The target is an antibiotic biosynthesis monooxygenase from Pseudomonadota, or possibly one domain of it. The site is a helical stretch of its surface and the neighbouring loops, where glutamates lie among nonpolar side chains.

Target sequence: MIYEIALLPVHKEYVERFSCAFAEVALLLSRAKGYGGHLLARGVETPELFNLIVRWESLEDHTPGFEASEDHLTFMTGLQKYFSEEPRVYHIEGEGESFDTDDDMSSAVRTGNASASRGLWR

Starting minibinder, 66 residues: NPPRKFWSYFDVQDMFIQLVKEHPDLSFEELLEILKEEVKEAAKNVKAPSFSLEKMVTVLRAIYNG

Computed backbone of the complex, before any changes:
Amino acid sequence: MIYEIALLPVHKEYVERFSCAFAEVALLLSRAKGYGGHLLARGVETPELFNLIVRWESLEDHTPGFEASEDHLTFMTGLQKYFSEEPRVYHIEGEGESFDTDDDMSSAVRTGNASASRGLWR
Amino acid sequence: NPPRKFWSYFDVQDMFIQLVKEHPDLSFEELLEILKEEVKEAAKNVKAPSFSLEKMVTVLRAIYNG
């Protein structure tokens, strides 16, 4: 499982509005081939720095797959004006997730609970 | 909208998409050379992207192949 980590610096005047702006285009992301869910989170130490974490079935589903798509063009066109600096994007590899805050976590972590290997999420 | 003072990965992609549309008869390599010159020209007026175009070749080729 691949996770995209996107660090999104947002103009101070738009911090309170960015989540709504993202929600307006989120369908374009969520309908992408290989999409496995996302989290949009505002920084605690730096509220202007949003973190977008996206779960992809493969790296190729995100790049070049989604990134080369017309949906990505529309998605980024909708968000570009909010950025104060160049977004930074990188990827991490995991076998699954373990979040101990939900009694339904077994269904949410089915792929991540399959491994006890060195991989954090296998 | 305030004027942007930087180019990002997406600005480079968007420019390449326009180049492909404007020059349907050019090869990927020809368009990539045009893109390199356009990025160099834009860098005179805005902060250049933090990445190399070599890192983008896979996604730019996917855009070209459409």

The binder's helix 1 faces target E67, L73, M76 and Q80, its helix 3 lies against target P64 and A68, and its loops reach target F83 through E86. All structures and binding effects here come from computation, not from measurement. Each candidate is compared with the parent, the best design up to that point.

What does I17R + G66Q do? Binder I17, in helix 1, rests against target L73, while G66, at the chain's end, has no steady partner.

Result: The pair is predicted to boost binding and is carried forward. R17 keeps the L73 contact and hydrogen-bonds to the backbone of target A68 and S69, and Q66 also bonds to the A68 backbone. Long polar side chains seem to suit this spot, though the credit cannot be divided between the edits.

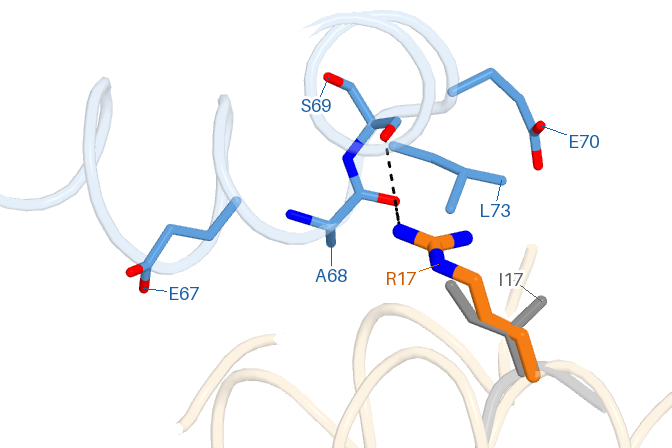
I17R, with the old side chain in gray, the new one in orange, and target residues including A68, S69 and L73 in blue. Dashes in these pictures mark polar contacts in a single prediction; the text follows the consensus of the predictions, so the two can differ.

How does V59D fare? Binder V59, in helix 3, sits against target P64 and E67.

Result: A large predicted loss. The model cannot place the binder with confidence. Aspartate would bring a negative charge to a nonpolar contact beside acidic E67, a plausible cause.

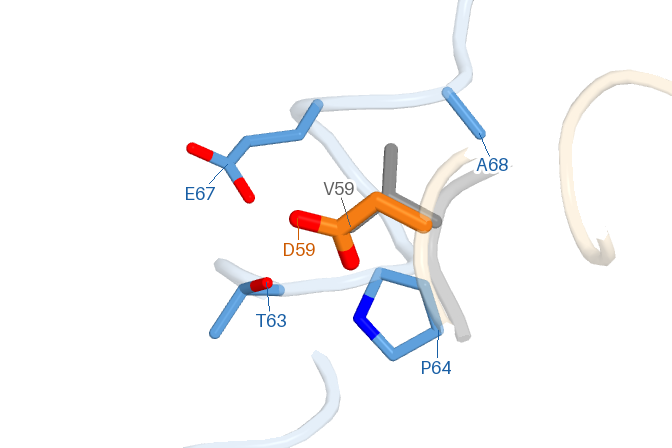
V59D laid onto the parent's pose, near target P64, E67 and A68.

What happens with Y9R? Binder Y9, in helix 1, only grazes target E67 and E86 in the parent.

Result: A large predicted gain, and this candidate becomes the parent. R9 lies along target E67 and forms a salt bridge with it, while binder Q13 gains contact and a hydrogen bond with the same glutamate. Pairing that negative charge probably accounts for much of the benefit.

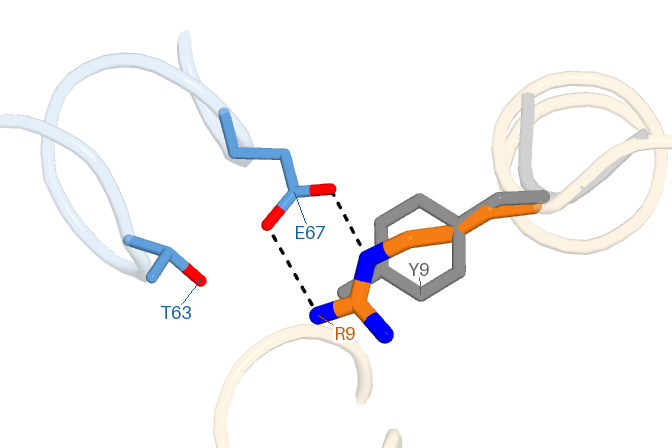
Y9R beside target T63 and E67.

Does S50T make a difference? Binder S50, in a loop, hydrogen-bonds to target E86 through both backbone and side chain.

Result: Predicted binding is about the same, so S50 stays. Threonine retains the hydroxyl and those bonds, and its added contact with E86 appears to count for little.

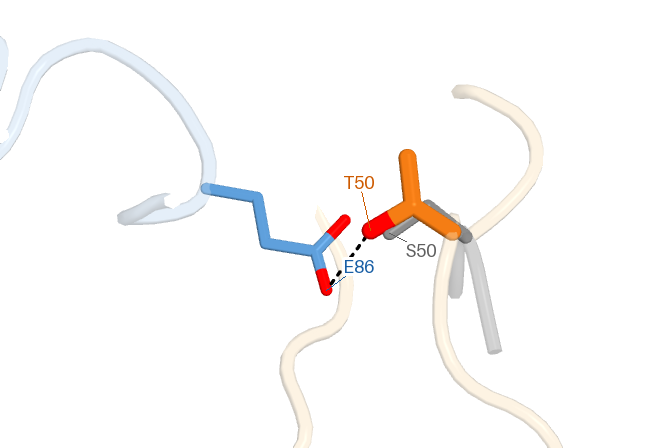
S50T beside target E86.

What about R17L + Q66W? Binder R17 bonds to the backbone of target A68 and S69, touches L73 and, in this parent, forms a salt bridge with E70. Binder Q66 bonds to the A68 backbone.

Result: The pair is expected to hurt binding badly. No reliable pose emerges. Leucine cannot make arginine's polar contacts, and tryptophan may be too bulky to replace glutamine, so either edit or both could be responsible.

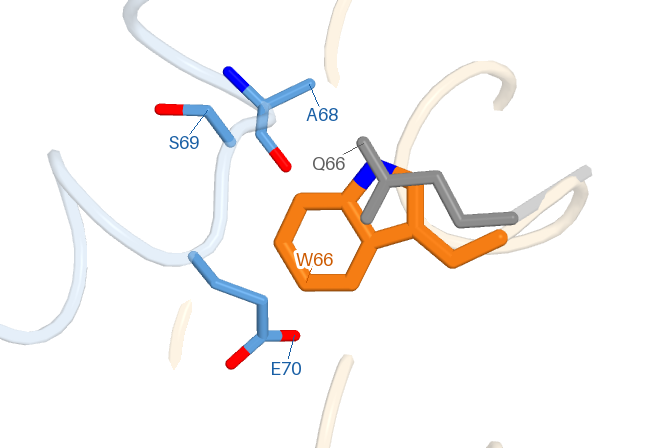
Q66W laid onto the parent's pose, near target A68, S69 and E70.

How does V59S compare? In the current parent, binder V59 nestles against target P64, E67 and A68.

Result: It is predicted to diminish binding sharply. S59 hydrogen-bonds to target T63 and E67, but binder Q13 loses its hold on E67, and binder R17 trades the backbone of A68 for that of E67. Together with V59D, this suggests that valine's nonpolar fit is worth more here than a polar group.

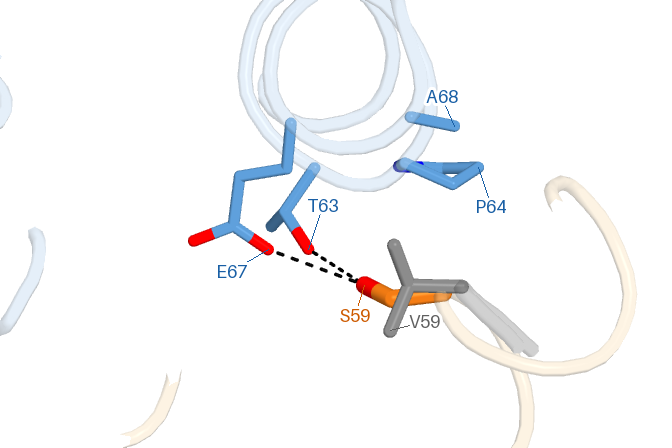
V59S among target T63, P64, E67 and A68.

What does F10Y change? Binder F10, in helix 1, leans on target L73 and M76.

Result: A predicted loss. Y10 keeps M76 but leaves L73, touching target E67 and H72 instead. Binder D14 now meets L73, and binder R17 adds a bond to the E67 backbone. The extra hydroxyl may steer the ring off its nonpolar seat.

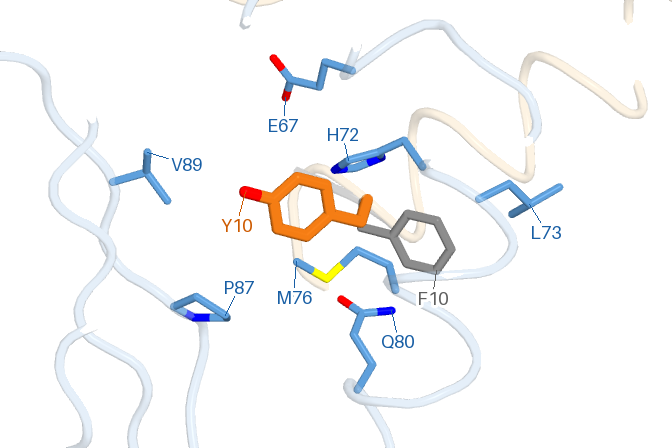
F10Y with target residues including E67, H72, L73 and M76.

What follows from R9P? Binder R9 lies against target E67 and pairs with its charge.

Result: A large predicted loss, with no dependable placement of the binder. Proline cannot form the salt bridge, and its rigid ring may also distort this end of helix 1.

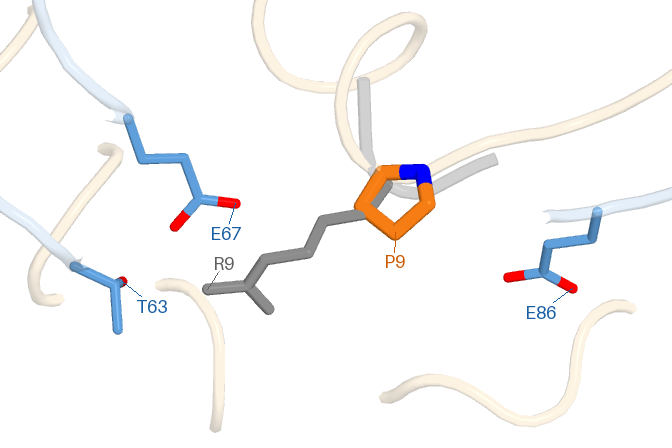
R9P laid onto the parent's pose, near target T63, E67 and E86.

How does N1E + R9Y do? Binder N1, at the start of the chain, only brushes target Y14, while R9 has its salt bridge to target E67.

Result: The pair is expected to hurt greatly. E1 hardly reaches target K81, Y9 settles against target V89, and binder Q13 loses E67. N1E is not tested alone, but R9Y undoes an earlier large predicted gain and is the likelier cause.

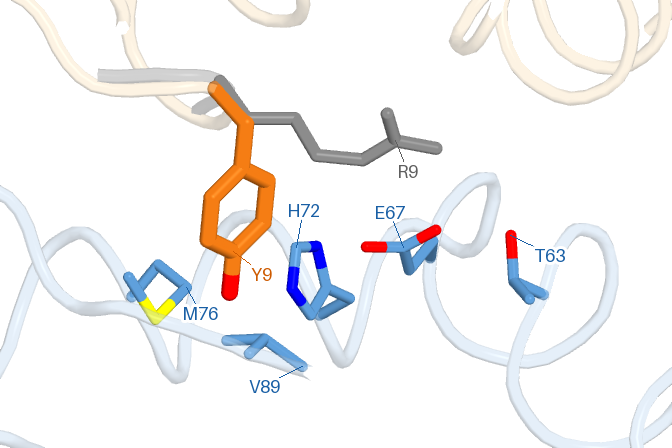
R9Y with target residues including E67 and V89.

What comes of R17K + A62Y? Binder R17 engages target A68, S69, E70 and L73, and binder A62, in helix 3, touches target P64.

Result: This candidate is predicted to diminish binding severely. Its pose is too uncertain to read contacts from. Lysine keeps the charge but lacks arginine's broad hydrogen-bonding group, and tyrosine could crowd P64, though neither effect is isolated.

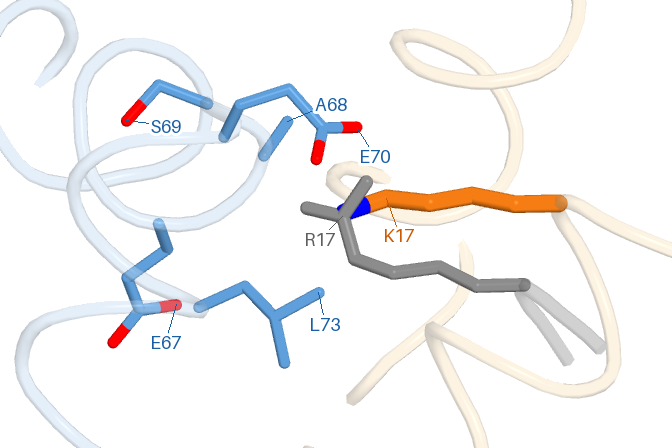
R17K near target A68, S69, E70 and L73.

Does P2L matter? Binder P2, in the opening loop, makes only glancing contact with target H11 and E13.

Result: Essentially no predicted change, and the parent stays. L2 has no lasting contact with the target, as fits a position on the fringe of the interface.

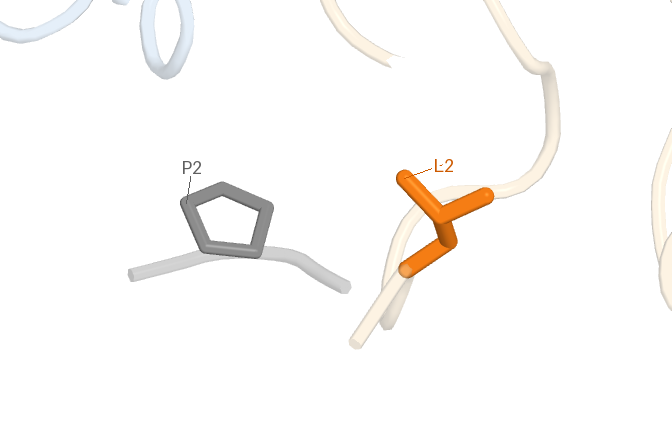
P2L with the parent laid onto the new pose and no target residue close enough to draw.

What is the effect of F6M + S50T? Binder F6, in the opening loop, lies along target F83, S84, E85 and E86, and binder S50 hydrogen-bonds to E86.

Result: A predicted loss. M6 finds no steady partner, and T50 bonds to E86 only through its side chain. Binder S8 and the R9 backbone pick up E86, while binder R4 and D11 let go of target Q80. Since S50T alone is neutral in this parent, losing the aromatic ring is the likely problem.

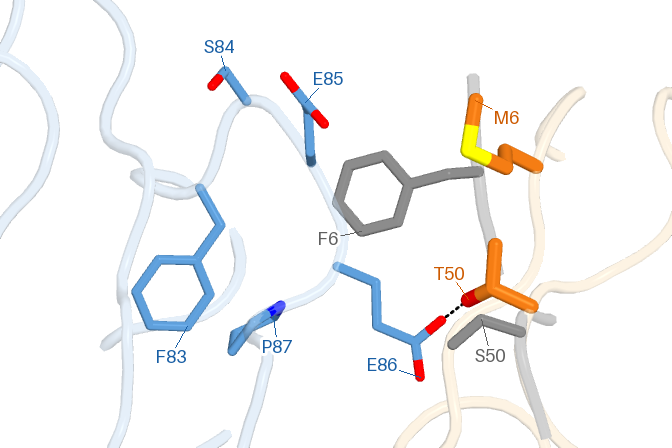
F6M + S50T beside target F83 through P87.

And F6W? It replaces the same binder phenylalanine, which spans target F83 through E86.

Result: Predicted binding holds about level, so F6 is retained. W6 covers the same stretch, reaches target P87 and hydrogen-bonds to the S84 backbone. Either aromatic side chain seems to serve, and the extra contacts bring no clear advantage.

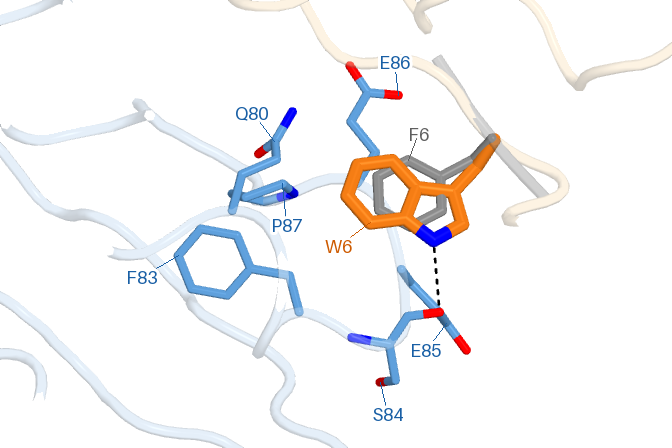
F6W with target Q80 and F83 through P87.

Where does R17E land? Binder R17 bonds to the backbone of target A68 and S69, pairs with E70 and touches L73.

Result: A large predicted loss. E17 only skims L73, and binder Q13 shifts from the side chain of target E67 to its backbone. Glutamate cannot donate arginine's hydrogen bonds and is probably repelled by E70.

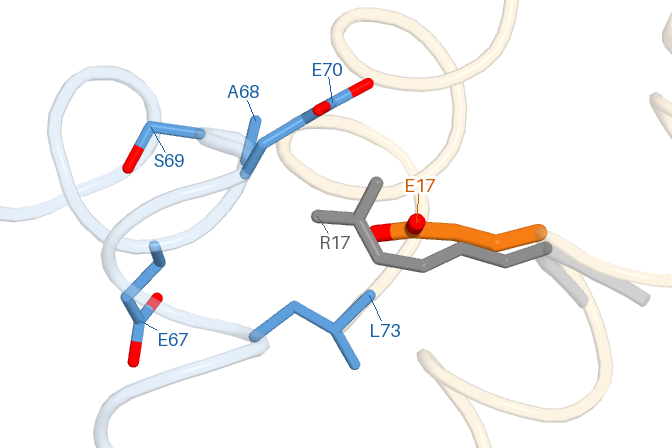
R17E near target A68, S69, E70 and L73.

What does W7L do? Binder W7, in the opening loop, has only marginal contact with target E86.

Result: The edit is expected to help and is carried forward. L7 is just as marginal against E86. Elsewhere, binder R9 gains a hydrogen bond to target T63, and binder S8 loses its bond to target Q80. These contacts do not clearly explain the gain.

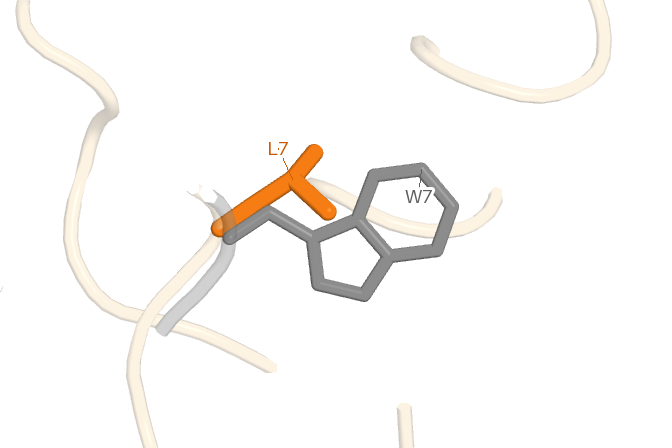
W7L, with no target residue close enough to draw.

How does F10M + Q66Y turn out? Binder F10 rests on target L73, M76 and Q80, and binder Q66 bonds to the backbone of target A68.

Result: The pair is predicted to diminish binding greatly. M10 keeps L73 and M76 but not Q80, and Y66 has no stable contact. Binder R9 loses target T63, while binder R17 gives up S69 and E70 and bonds to the E67 backbone. The disturbed polar network may explain the loss, but it cannot be pinned on either edit.

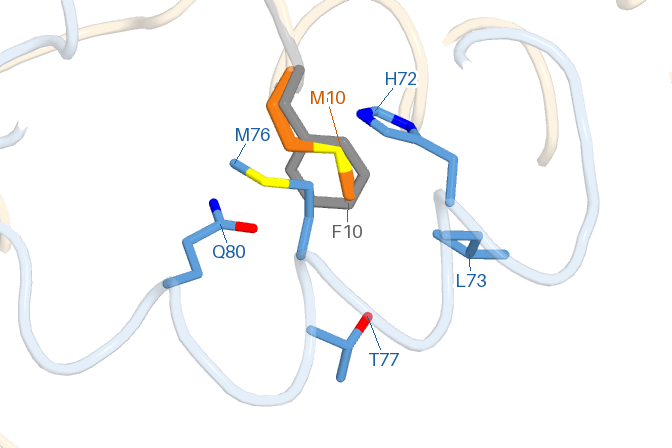
F10M with target residues including L73, M76 and Q80.

What happens with F6S? The ring of binder F6 still lies along target F83 through E86.

Result: A large predicted loss. S6 makes no steady contact. Binder S8 and the R9 backbone move onto target E86, R9 loses its bond to T63 and its close fit against E67, and the backbone of binder S50 releases E86. As with methionine, the loop seems to rearrange without an aromatic anchor.

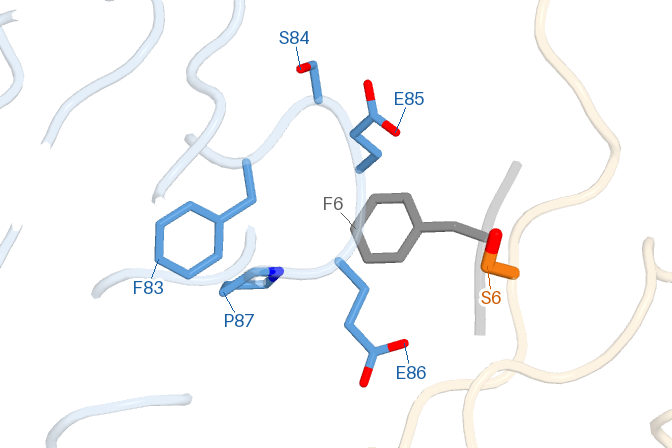
F6S beside target F83 through P87.

The best design overall carries W7L + Y9R + I17R + G66Q. It shows a large predicted gain over the start, and its interface is modelled with confidence.

Final sequence: NPPRKFLSRFDVQDMFRQLVKEHPDLSFEELLEILKEEVKEAAKNVKAPSFSLEKMVTVLRAIYNQ

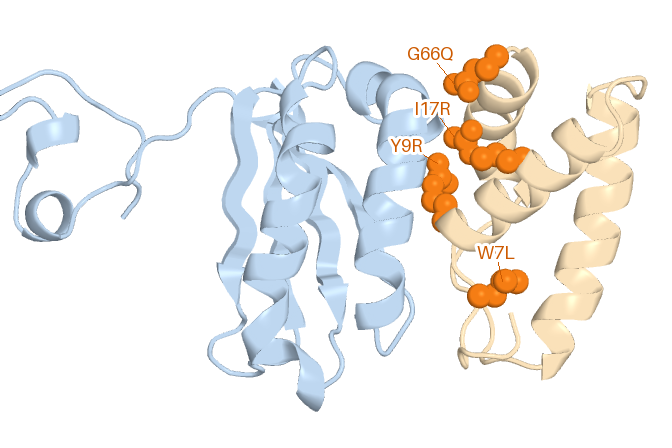
The final complex, with the target in pale blue, the binder in pale orange and the side chains that differ from the start as orange spheres.

The predictions favor a binder that meets this target's glutamates and exposed backbone with positive charge and hydrogen-bond donors. Arginine at binder position 9 pairs with target E67, supported by binder Q13. Arginine at 17 reaches target E70 and the backbone of A68 and S69. Binder D11, S50 and Q66 add hydrogen bonds to target Q80, E86 and A68 respectively, though their individual worth is not established.

The predictions also favor well-fitted nonpolar contacts: phenylalanine or tryptophan at binder position 6 along target F83 through E86, phenylalanine at 10 against target L73 and M76, and valine at 59 against target P64, E67 and A68. Leucine is preferred to tryptophan at 7, for unclear reasons. The things to avoid in the binder are acidic side chains at 17 or 59, a small polar one at 59, a hydroxyl on the ring at 10, and giving up either the arginine at 9 or the aromatic ring at 6.